User: The target is an ECF-subfamily RNA polymerase sigma-24 subunit from Actinomycetes. Its sequence, possibly a single domain, is: MRVPGVEQERKEFADFYQRCRDNCLRAVLAATGDRALAEDLVAEAFARAWASWRKVSRHPAPAAWVVRTALNVRVSWWRRRRREIALDGHDLPRLDDDVRDVDQAMLAAIRRLPKRQREVIVLRVWLDLDTNTVADELGISPRTVAVHLSRATAALRAQFVPVTS

My starting antibody Fv is: VH: QVQLVESGPEMRKPGESLKISCKTSGYNFRSYYIAWVRQLPGKGLQWMGIINHDGSDIRYHPSVQGHVTMSTDSSLTTAYLQWSSLKASDTGIYYCARRYGVGAFGMGFDSWGQGTLVTVSS VL: DIQLTQSPDSLAVSLGERATINCKSSQSLLYSDTKLDNLAWYQHKSGQPPKLLFFWAFFRRSGVSDRFSGSGSGTDFTLTIDNLQAEDVALYYCQHVGRYTSNFGQGTKLEIK

The predicted pose of the binder on its target:
Amino acid sequence: MRVPGVEQERKEFADFYQRCRDNCLRAVLAATGDRALAEDLVAEAFARAWASWRKVSRHPAPAAWVVRTALNVRVSWWRRRRREIALDGHDLPRLDDDVRDVDQAMLAAIRRLPKRQREVIVLRVWLDLDTNTVADELGISPRTVAVHLSRATAALRAQFVPVTS
Amino acid sequence: QVQLVESGPEMRKPGESLKISCKTSGYNFRSYYIAWVRQLPGKGLQWMGIINHDGSDIRYHPSVQGHVTMSTDSSLTTAYLQWSSLKASDTGIYYCARRYGVGAFGMGFDSWGQGTLVTVSS
Amino acid sequence: DIQLTQSPDSLAVSLGERATINCKSSQSLLYSDTKLDNLAWYQHKSGQPPKLLFFWAFFRRSGVSDRFSGSGSGTDFTLTIDNLQAEDVALYYCQHVGRYTSNFGQGTKLEIK
Repeated sequence: MRVPGVEQERKEFADFYQRCRDNCLRAVLAATGDRALAEDLVAEAFARAWASWRKVSRHPAPAAWVVRTALNVRVSWWRRRRREIALDGHDLPRLDDDVRDVDQAMLAAIRRLPKRQREVIVLRVWLDLDTNTVADELGISPRTVAVHLSRATAALRAQFVPVTS
Repeated sequence: QVQLVESGPEMRKPGESLKISCKTSGYNFRSYYIAWVRQLPGKGLQWMGIINHDGSDIRYHPSVQGHVTMSTDSSLTTAYLQWSSLKASDTGIYYCARRYGVGAFGMGFDSWGQGTLVTVSS
Repeated sequence: DIQLTQSPDSLAVSLGERATINCKSSQSLLYSDTKLDNLAWYQHKSGQPPKLLFFWAFFRRSGVSDRFSGSGSGTDFTLTIDNLQAEDVALYYCQHVGRYTSNFGQGTKLEIK
């Protein structure tokens, strides 16, 4: 069995990043509601994906791994990141600004959802993962995913139904 | 700020070639498909096709397939629509638009160019 | 393929009243697992590009007046404009937004009576 070289792995990762980075950022932004935080969390998650690329590249849904990793980054990382920003001032790496045009009404509506409903709809809608893949990533049953998704969509729809009297 | 700026109005005779452009700015060109939509005289909006940022994924509406060519230049963040041989029936307004999202959950065309008037007559 | 038929082709409504525009799809636009419909609504004013008003049939885009509402699911969809204002005079289109194909309805012209 042949093991790919480091240069091939770099090419594979670069292709993965280019294909998935913006959707991962939209998903994390939808789940967190904080643009600067979402950019930092996604950058960290992709760095971790590169560090574990052999494992991540074999994952059934690598983009879901990135989003879940971003959402699981802890307060201690955030504190370190804030110190690094203060030391450097304005030269910190930044992700592309292409997600600044995400619909603000949609972000607000998703933020009002319970946590599990937000996670399910973000993974299904932004990452286009089927119910079974979402279930595996979140550690819940496919039936539970379907319930959360149906409730999330109903709650979104209810926010825009005109009042009849 | 997302902008799509189209090339200016064109006048041509039947049989002539034409290439119009759609220059984008304010977003990551690699992240969105570009659609072309036309409005012929007395008609509504007609979807013509979509193309991704490097031209590797293209779909045409059957009514224009073989008649027009869509292309992109990623380094210029520009999409193009071209004819090798215009017909008088091509007279109309041509819009480029950014298609939001990929996959099953498209959210429409969220940003549009101002339109390019193409007039084809003898 | 999927065809969208709007009704009426044109309507005139008095200022301050309600305008109702219908869109019927030849096939269901509903995704069974998400319960979202792949339908968008646009406003197209003379001399301007089309403006996206709604996606998923019901979801009003940021910056669109809450006088506008979208409803329906499956094959039958409605755009409603309450308290009609002069600036609402336009052509209105529904659109099926598939993975590749993105056909429009024929359009509905809205005028002030």

Where is the site?

Reply: It spans the target's helical residues around D22 and R26, R124 to W126, and L149 to F160, plus the stretch from D101 to M106. Numbering is sequential along each chain, not an antibody scheme. All structures and binding effects here are computed, not measured.

User: The first mutant combines heavy-chain Y32F with light-chain T34S and F58Y. Y32 hydrogen-bonds to target R26 and D101, T34 contacts target R124, L149 and T153, and F58 lies against target L156, R157 and F160. Is it correct that this outperforms the start?

Reply: No, it is predicted to do far worse, with no reliable pose. Removing Y32's hydroxyl or adding one beside greasy target residues could each be costly.

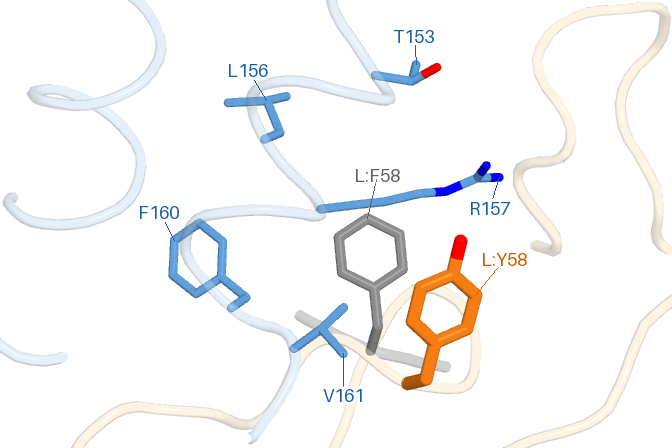
Light-chain F58Y near target L156, R157 and F160, with the old side chain gray, the new one orange and the target blue. Each close-up shows one of several predicted models, with close polar atoms joined by dashes; a bond that most other predictions lack is treated as absent in the text.

User: What is your verdict on heavy-chain R30L with light-chain T34A and K35F? R30 grazes target Q18 and D96, while K35 contacts target T153 and R157.

Reply: A predicted help, making this the working design. L30 has no stable contact, but both light-chain positions keep their backbone hydrogen bonds, and F35 adds packing on target S150. A ring may suit that helix face better than lysine, though its contribution isn't isolated.

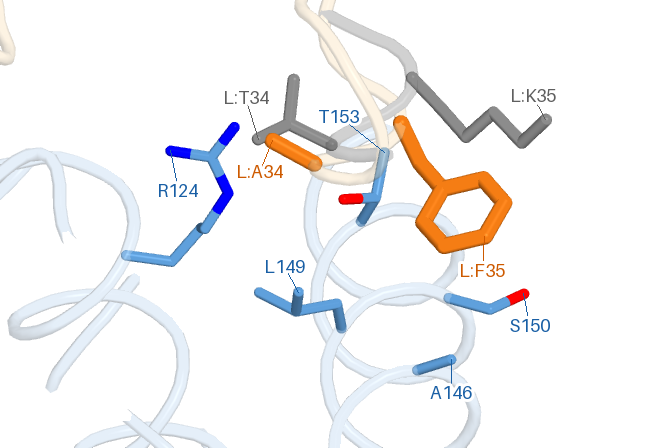
Light-chain K35F and T34A near target L149, S150 and T153.

User: Does heavy-chain R98L with light-chain L36M and F55I bind more tightly? R98 brushes target D101, L36 rests on target T153, and F55 on target M106.

Reply: No, predicted binding is essentially unchanged, so the working design stays. M36 also reaches target I121, while I55 nearly loses M106 and L98 has no lasting contact. Small gains and losses may cancel.

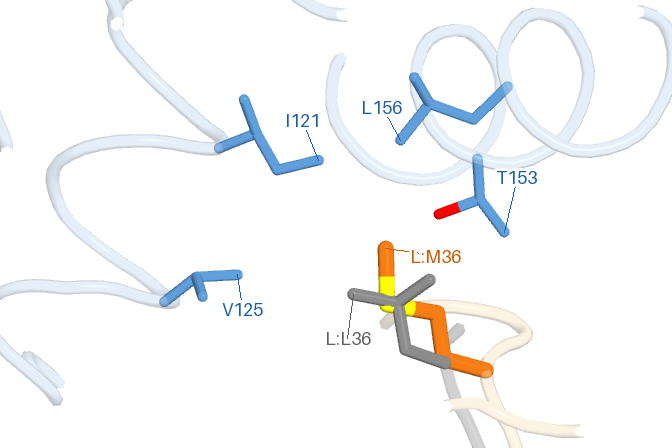
Light-chain L36M near target I121 and T153.

User: Heavy-chain Y27 skims target D101, and light-chain F58 and R60 both touch target F160. How does the binder compare after heavy-chain Y27D with light-chain F58W and R60A?

Reply: Its modelled binding is much worse, and no dependable pose emerges. D27 might repel target D101, and A60 gives up reach, but the three effects can't be separated.

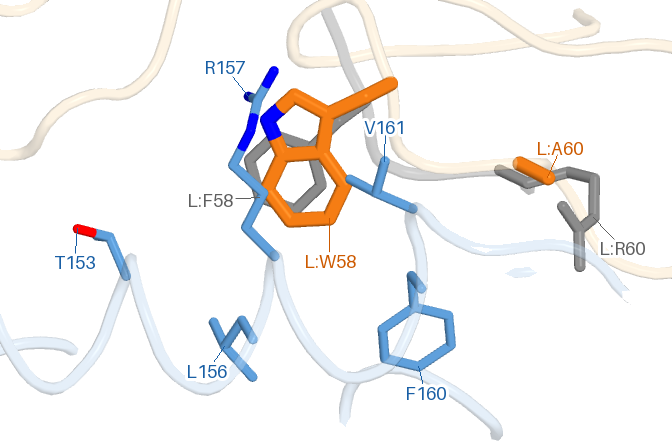
Light-chain F58W and R60A near target L156, R157 and F160.

User: Can I order heavy-chain Y32I with light-chain F58R and F59L without losing binding? Y32 contacts target R26 and D101, while F58 and F59 cover the target's patch around M106, L156 and F160.

Reply: No, expect a steep drop, with no trustworthy pose. Three rings disappear, and R58 would bring positive charge beside target R157, which is plausibly unfavorable.

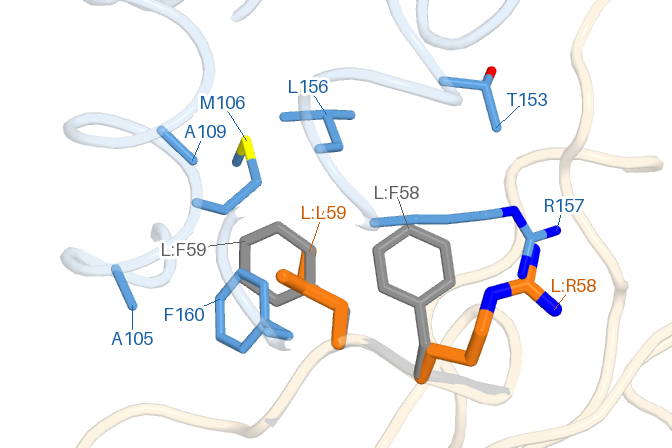
Light-chain F59L and F58R near target M106, R157 and F160.

User: Take light-chain Y31W, D33P and F58L. Y31 grazes target R124 and D128, D33 bonds to target R124 and T131, and F58 covers target L156, R157 and F160. Is it right that this beats the working design?

Reply: No, it underperforms in the prediction. The pose shifts: W31 packs on target R124 and V125, but P33 loses the salt bridge and L58 touches only target V161. Those losses probably outweigh the gain.

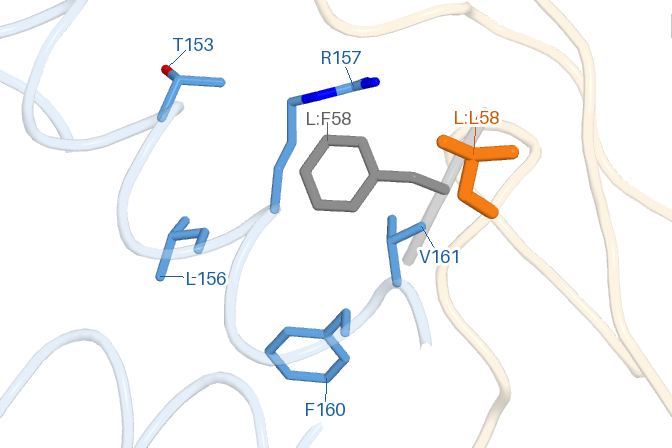
Light-chain F58L near target L156, F160 and V161.

User: Do heavy-chain N28D and Y100A with light-chain Y31E help or hinder? N28 hydrogen-bonds to target D22, Y100 lies against target R26 and W126, and Y31 brushes target R124 and D128.

Reply: A large predicted hindrance. D28 puts negative charge beside D22, and neither A100 nor E31 holds a contact. Repulsion and lost aromatic packing likely both matter.

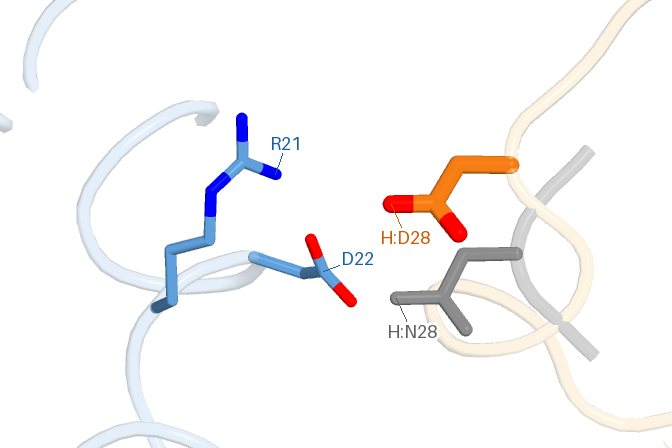
Heavy-chain N28D near target R21 and D22.

User: Heavy-chain M107 only skims target M106 and W126, and light-chain S62 hydrogen-bonds to target D103 through A105. Do heavy-chain M107K and light-chain S62T tighten binding?

Reply: Yes, tighter binding is predicted, and both carry forward. In a shifted pose, K107 forms a salt bridge with target D101 and packs on target W126, while T62 rests on target R100. Lysine's charge and long stem seem to suit that acidic and aromatic pair, although light-chain D33 loses its bridge to target R124.

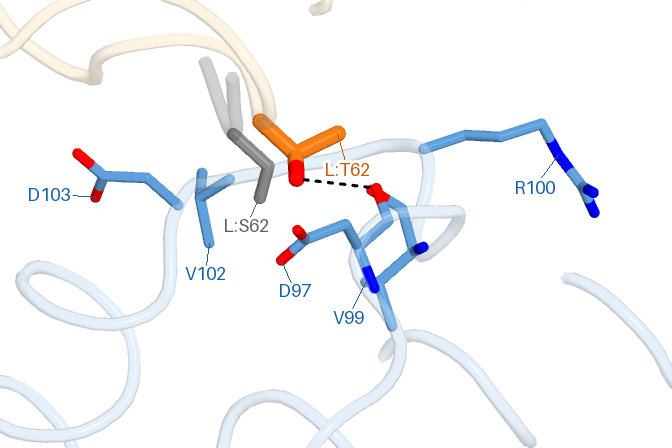
Light-chain S62T near target R100, V102 and D103.

User: How does heavy-chain N28F with light-chain L36E and F55M compare? N28 now bonds to target Q18's backbone, L36 touches target T153, and F55 lies on target D101 and V102.

Reply: Computed binding is far worse. F28 packs on Q18 and E36 pairs with target R124, but M55 makes little contact and heavy-chain K107 loses both partners. The new salt bridge apparently can't compensate.

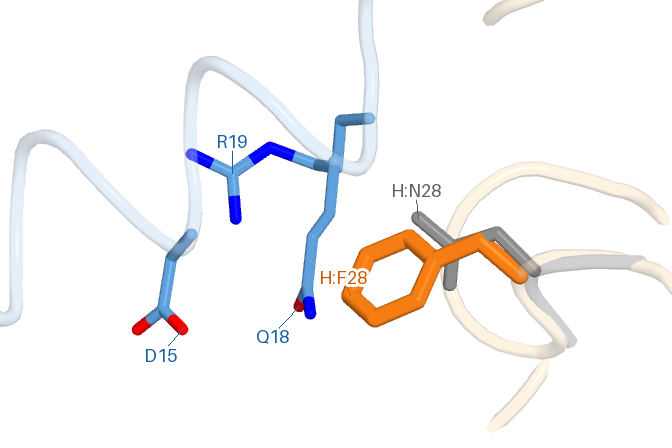
Heavy-chain N28F near target D15, Q18 and R19.

User: Is it safe to order heavy-chain N28D with light-chain S32W and A34R? N28 bonds to target Q18, S32 grazes target R124, and A34 sits on target L149.

Reply: No, binding is expected to fall sharply, and no convincing pose remains. Two bulky replacements may crowd CDR-L1, with R34 possibly repelled by target R124.

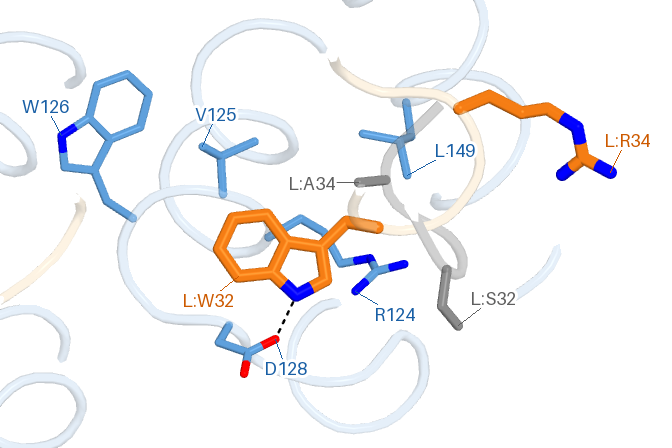
Light-chain S32W and A34R near target R124 and L149.

User: Heavy-chain N28S and K107S replace the residues holding target Q18, D101 and W126. Would I be correct that this outperforms the working design?

Reply: No, it is predicted to underperform badly. The pose moves and neither serine keeps a contact, although heavy-chain R98 picks up target D101. Serine probably lacks the necessary reach, but either mutation could be responsible.

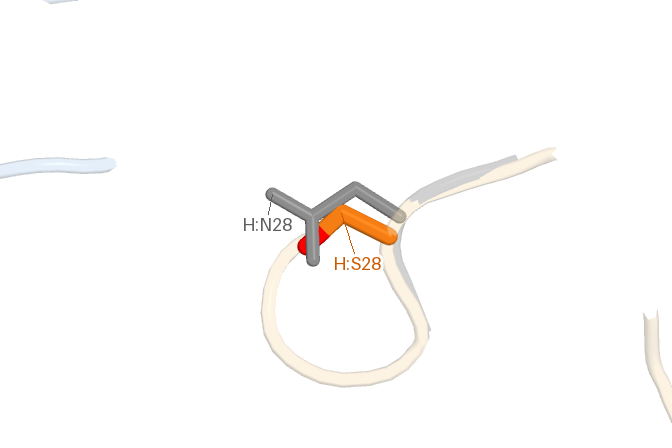
Heavy-chain N28S, with no target residue close enough to draw.

User: Your verdict on heavy-chain Y100L with light-chain F58L and R61A? Y100 bonds to and packs on target R26, F58 contacts target M106, L156 and R157, and R61 skirts target R100 through D103.

Reply: A major hindrance in the model, leaving no reliable pose. Leucine offers neither a flat ring nor a hydroxyl, so two anchors may weaken together.

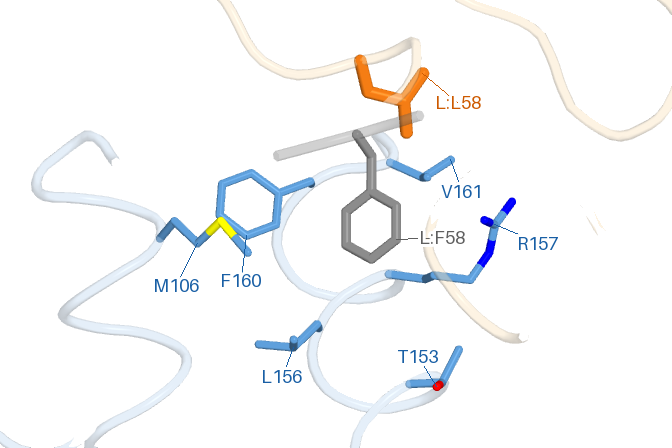
Light-chain F58L near target M106, L156 and R157.

User: Heavy-chain Y32 now only brushes target R26, while light-chain Y31 packs on target R124 and D128. Does heavy-chain Y32F with light-chain Y31P bind more tightly?

Reply: No, predicted binding is much weaker. F32 still brushes R26, but P31 loses its contacts and heavy-chain Y100 loses its hydrogen bond to R26. Proline may also distort CDR-L1.

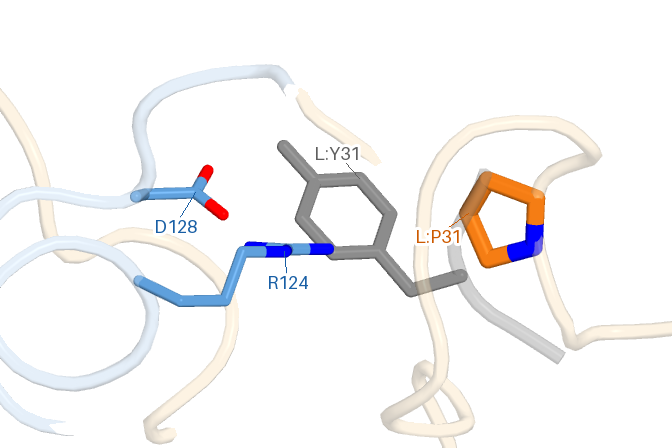
Light-chain Y31P near target R124 and D128.

User: What follows from heavy-chain Y32W with light-chain F59Y? Y32 grazes target R26, and F59 lies on target V102 and M106.

Reply: Far worse modelled binding. W32 packs on R26 and bonds to target D98, while Y59 keeps M106 and bonds to target D103. These gains don't explain the result, but the pose shifts, again breaking heavy-chain Y100's bond to R26.

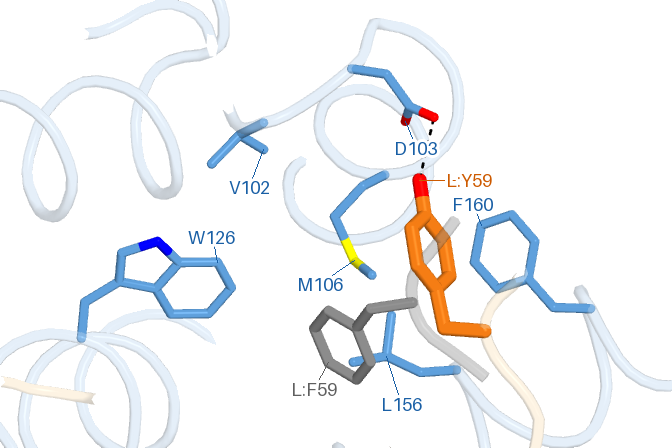
Light-chain F59Y near target V102, D103 and M106.

User: Can I order heavy-chain Y100L with light-chain F35G and R61A without worry? Y100 holds target R26, F35 covers target A146, L149, S150 and T153, and R61 skims the target's D101 loop.

Reply: No, predicted binding drops. All three replacements make only glancing contact. Glycine has no side chain to cover that helix face, which probably contributes.

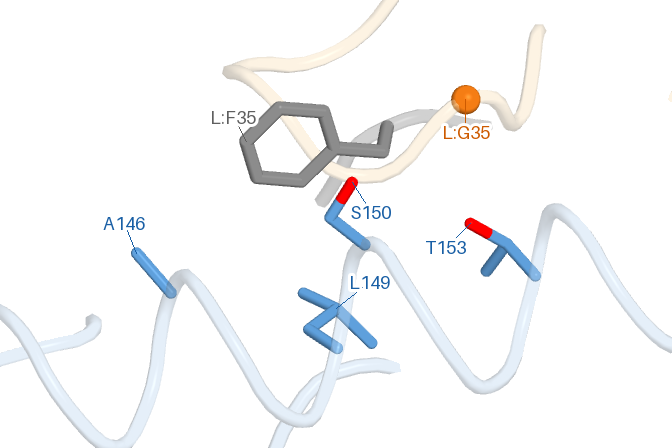
Light-chain F35G near target A146, L149, S150 and T153.

User: Consider heavy-chain G26R and L30R with light-chain F58W. G26 has no stable contact, L30 touches target Q18, and F58 contacts target M106, L156 and R157. Is it correct that this outperforms the working design?

Reply: Correct, as predicted, and all three carry forward. Heavy-chain R26 finds no steady partner, but the restored R30 pairs with target D15 and hydrogen-bonds to Q18. W58 extends to target F160 and V161, plausibly filling the patch better. F58W appeared in a much poorer mutant earlier, so the accompanying mutations or the pose likely matter.

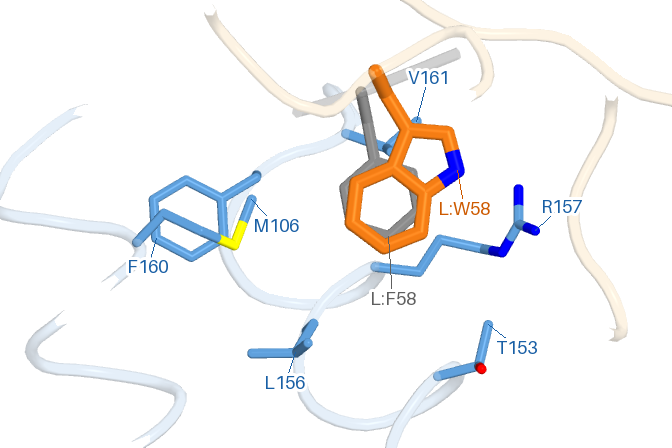
Light-chain F58W near target M106, L156, F160 and V161.

User: Do heavy-chain R26S with light-chain R60Y and R61N help or hinder? Heavy-chain R26 has no steady partner, while R60 and R61 now form salt bridges with target D103 and D101, respectively.

Reply: They are predicted to hinder greatly, leaving no dependable pose. Removing two positive charges facing an acidic loop is the likeliest reason.

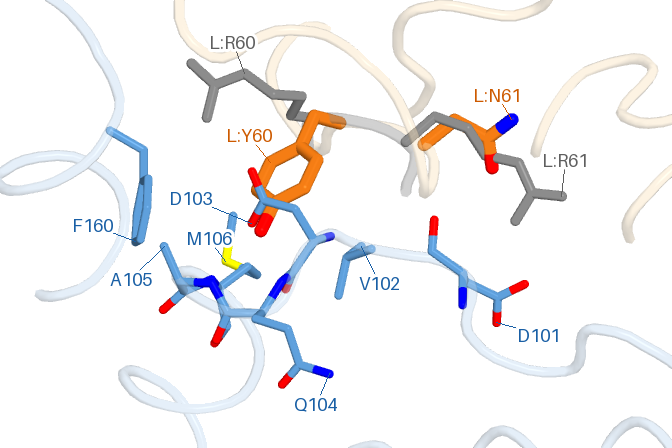
Light-chain R60Y and R61N near target D101 and D103.

User: Which design is best overall?

Reply: The one with heavy-chain G26R and M107K plus light-chain T34A, K35F, F58W and S62T. Its predicted binding is far better than the start's, with moderate confidence in the interface: VH: QVQLVESGPEMRKPGESLKISCKTSRYNFRSYYIAWVRQLPGKGLQWMGIINHDGSDIRYHPSVQGHVTMSTDSSLTTAYLQWSSLKASDTGIYYCARRYGVGAFGKGFDSWGQGTLVTVSS VL: DIQLTQSPDSLAVSLGERATINCKSSQSLLYSDAFLDNLAWYQHKSGQPPKLLFFWAWFRRTGVSDRFSGSGSGTDFTLTIDNLQAEDVALYYCQHVGRYTSNFGQGTKLEIK

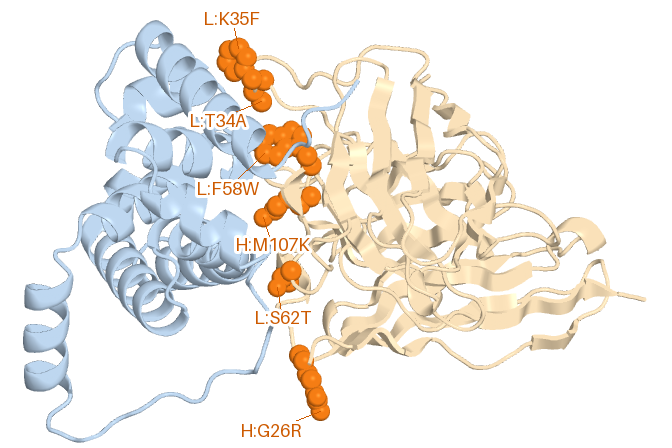
The final complex, with the target pale blue, the binder pale orange and side chains differing from the start as orange spheres.

User: What does this target want from a binder?

Reply: The predictions favor aromatic cover flanked by matched charges, though combined mutations leave individual credit uncertain. Light-chain W58 and F59 cover the hydrophobic patch around target M106, and light-chain F35 covers target L149 to T153 beside a small A34. Heavy-chain Y32 and Y100 hydrogen-bond to target R26, and light-chain Y31 to target D128.

Positive side chains suit the target's acids: heavy-chain K107 and light-chain R61 at D101, light-chain R60 at D103, light-chain R99 at D128, and heavy-chain R30 at D15. Light-chain D33 supplies the negative partner for target R124.

The predictions argue against stripping those rings or charges, replacing those tyrosines or heavy-chain N28, and putting prolines or extra bulk at light-chain positions 31 to 34.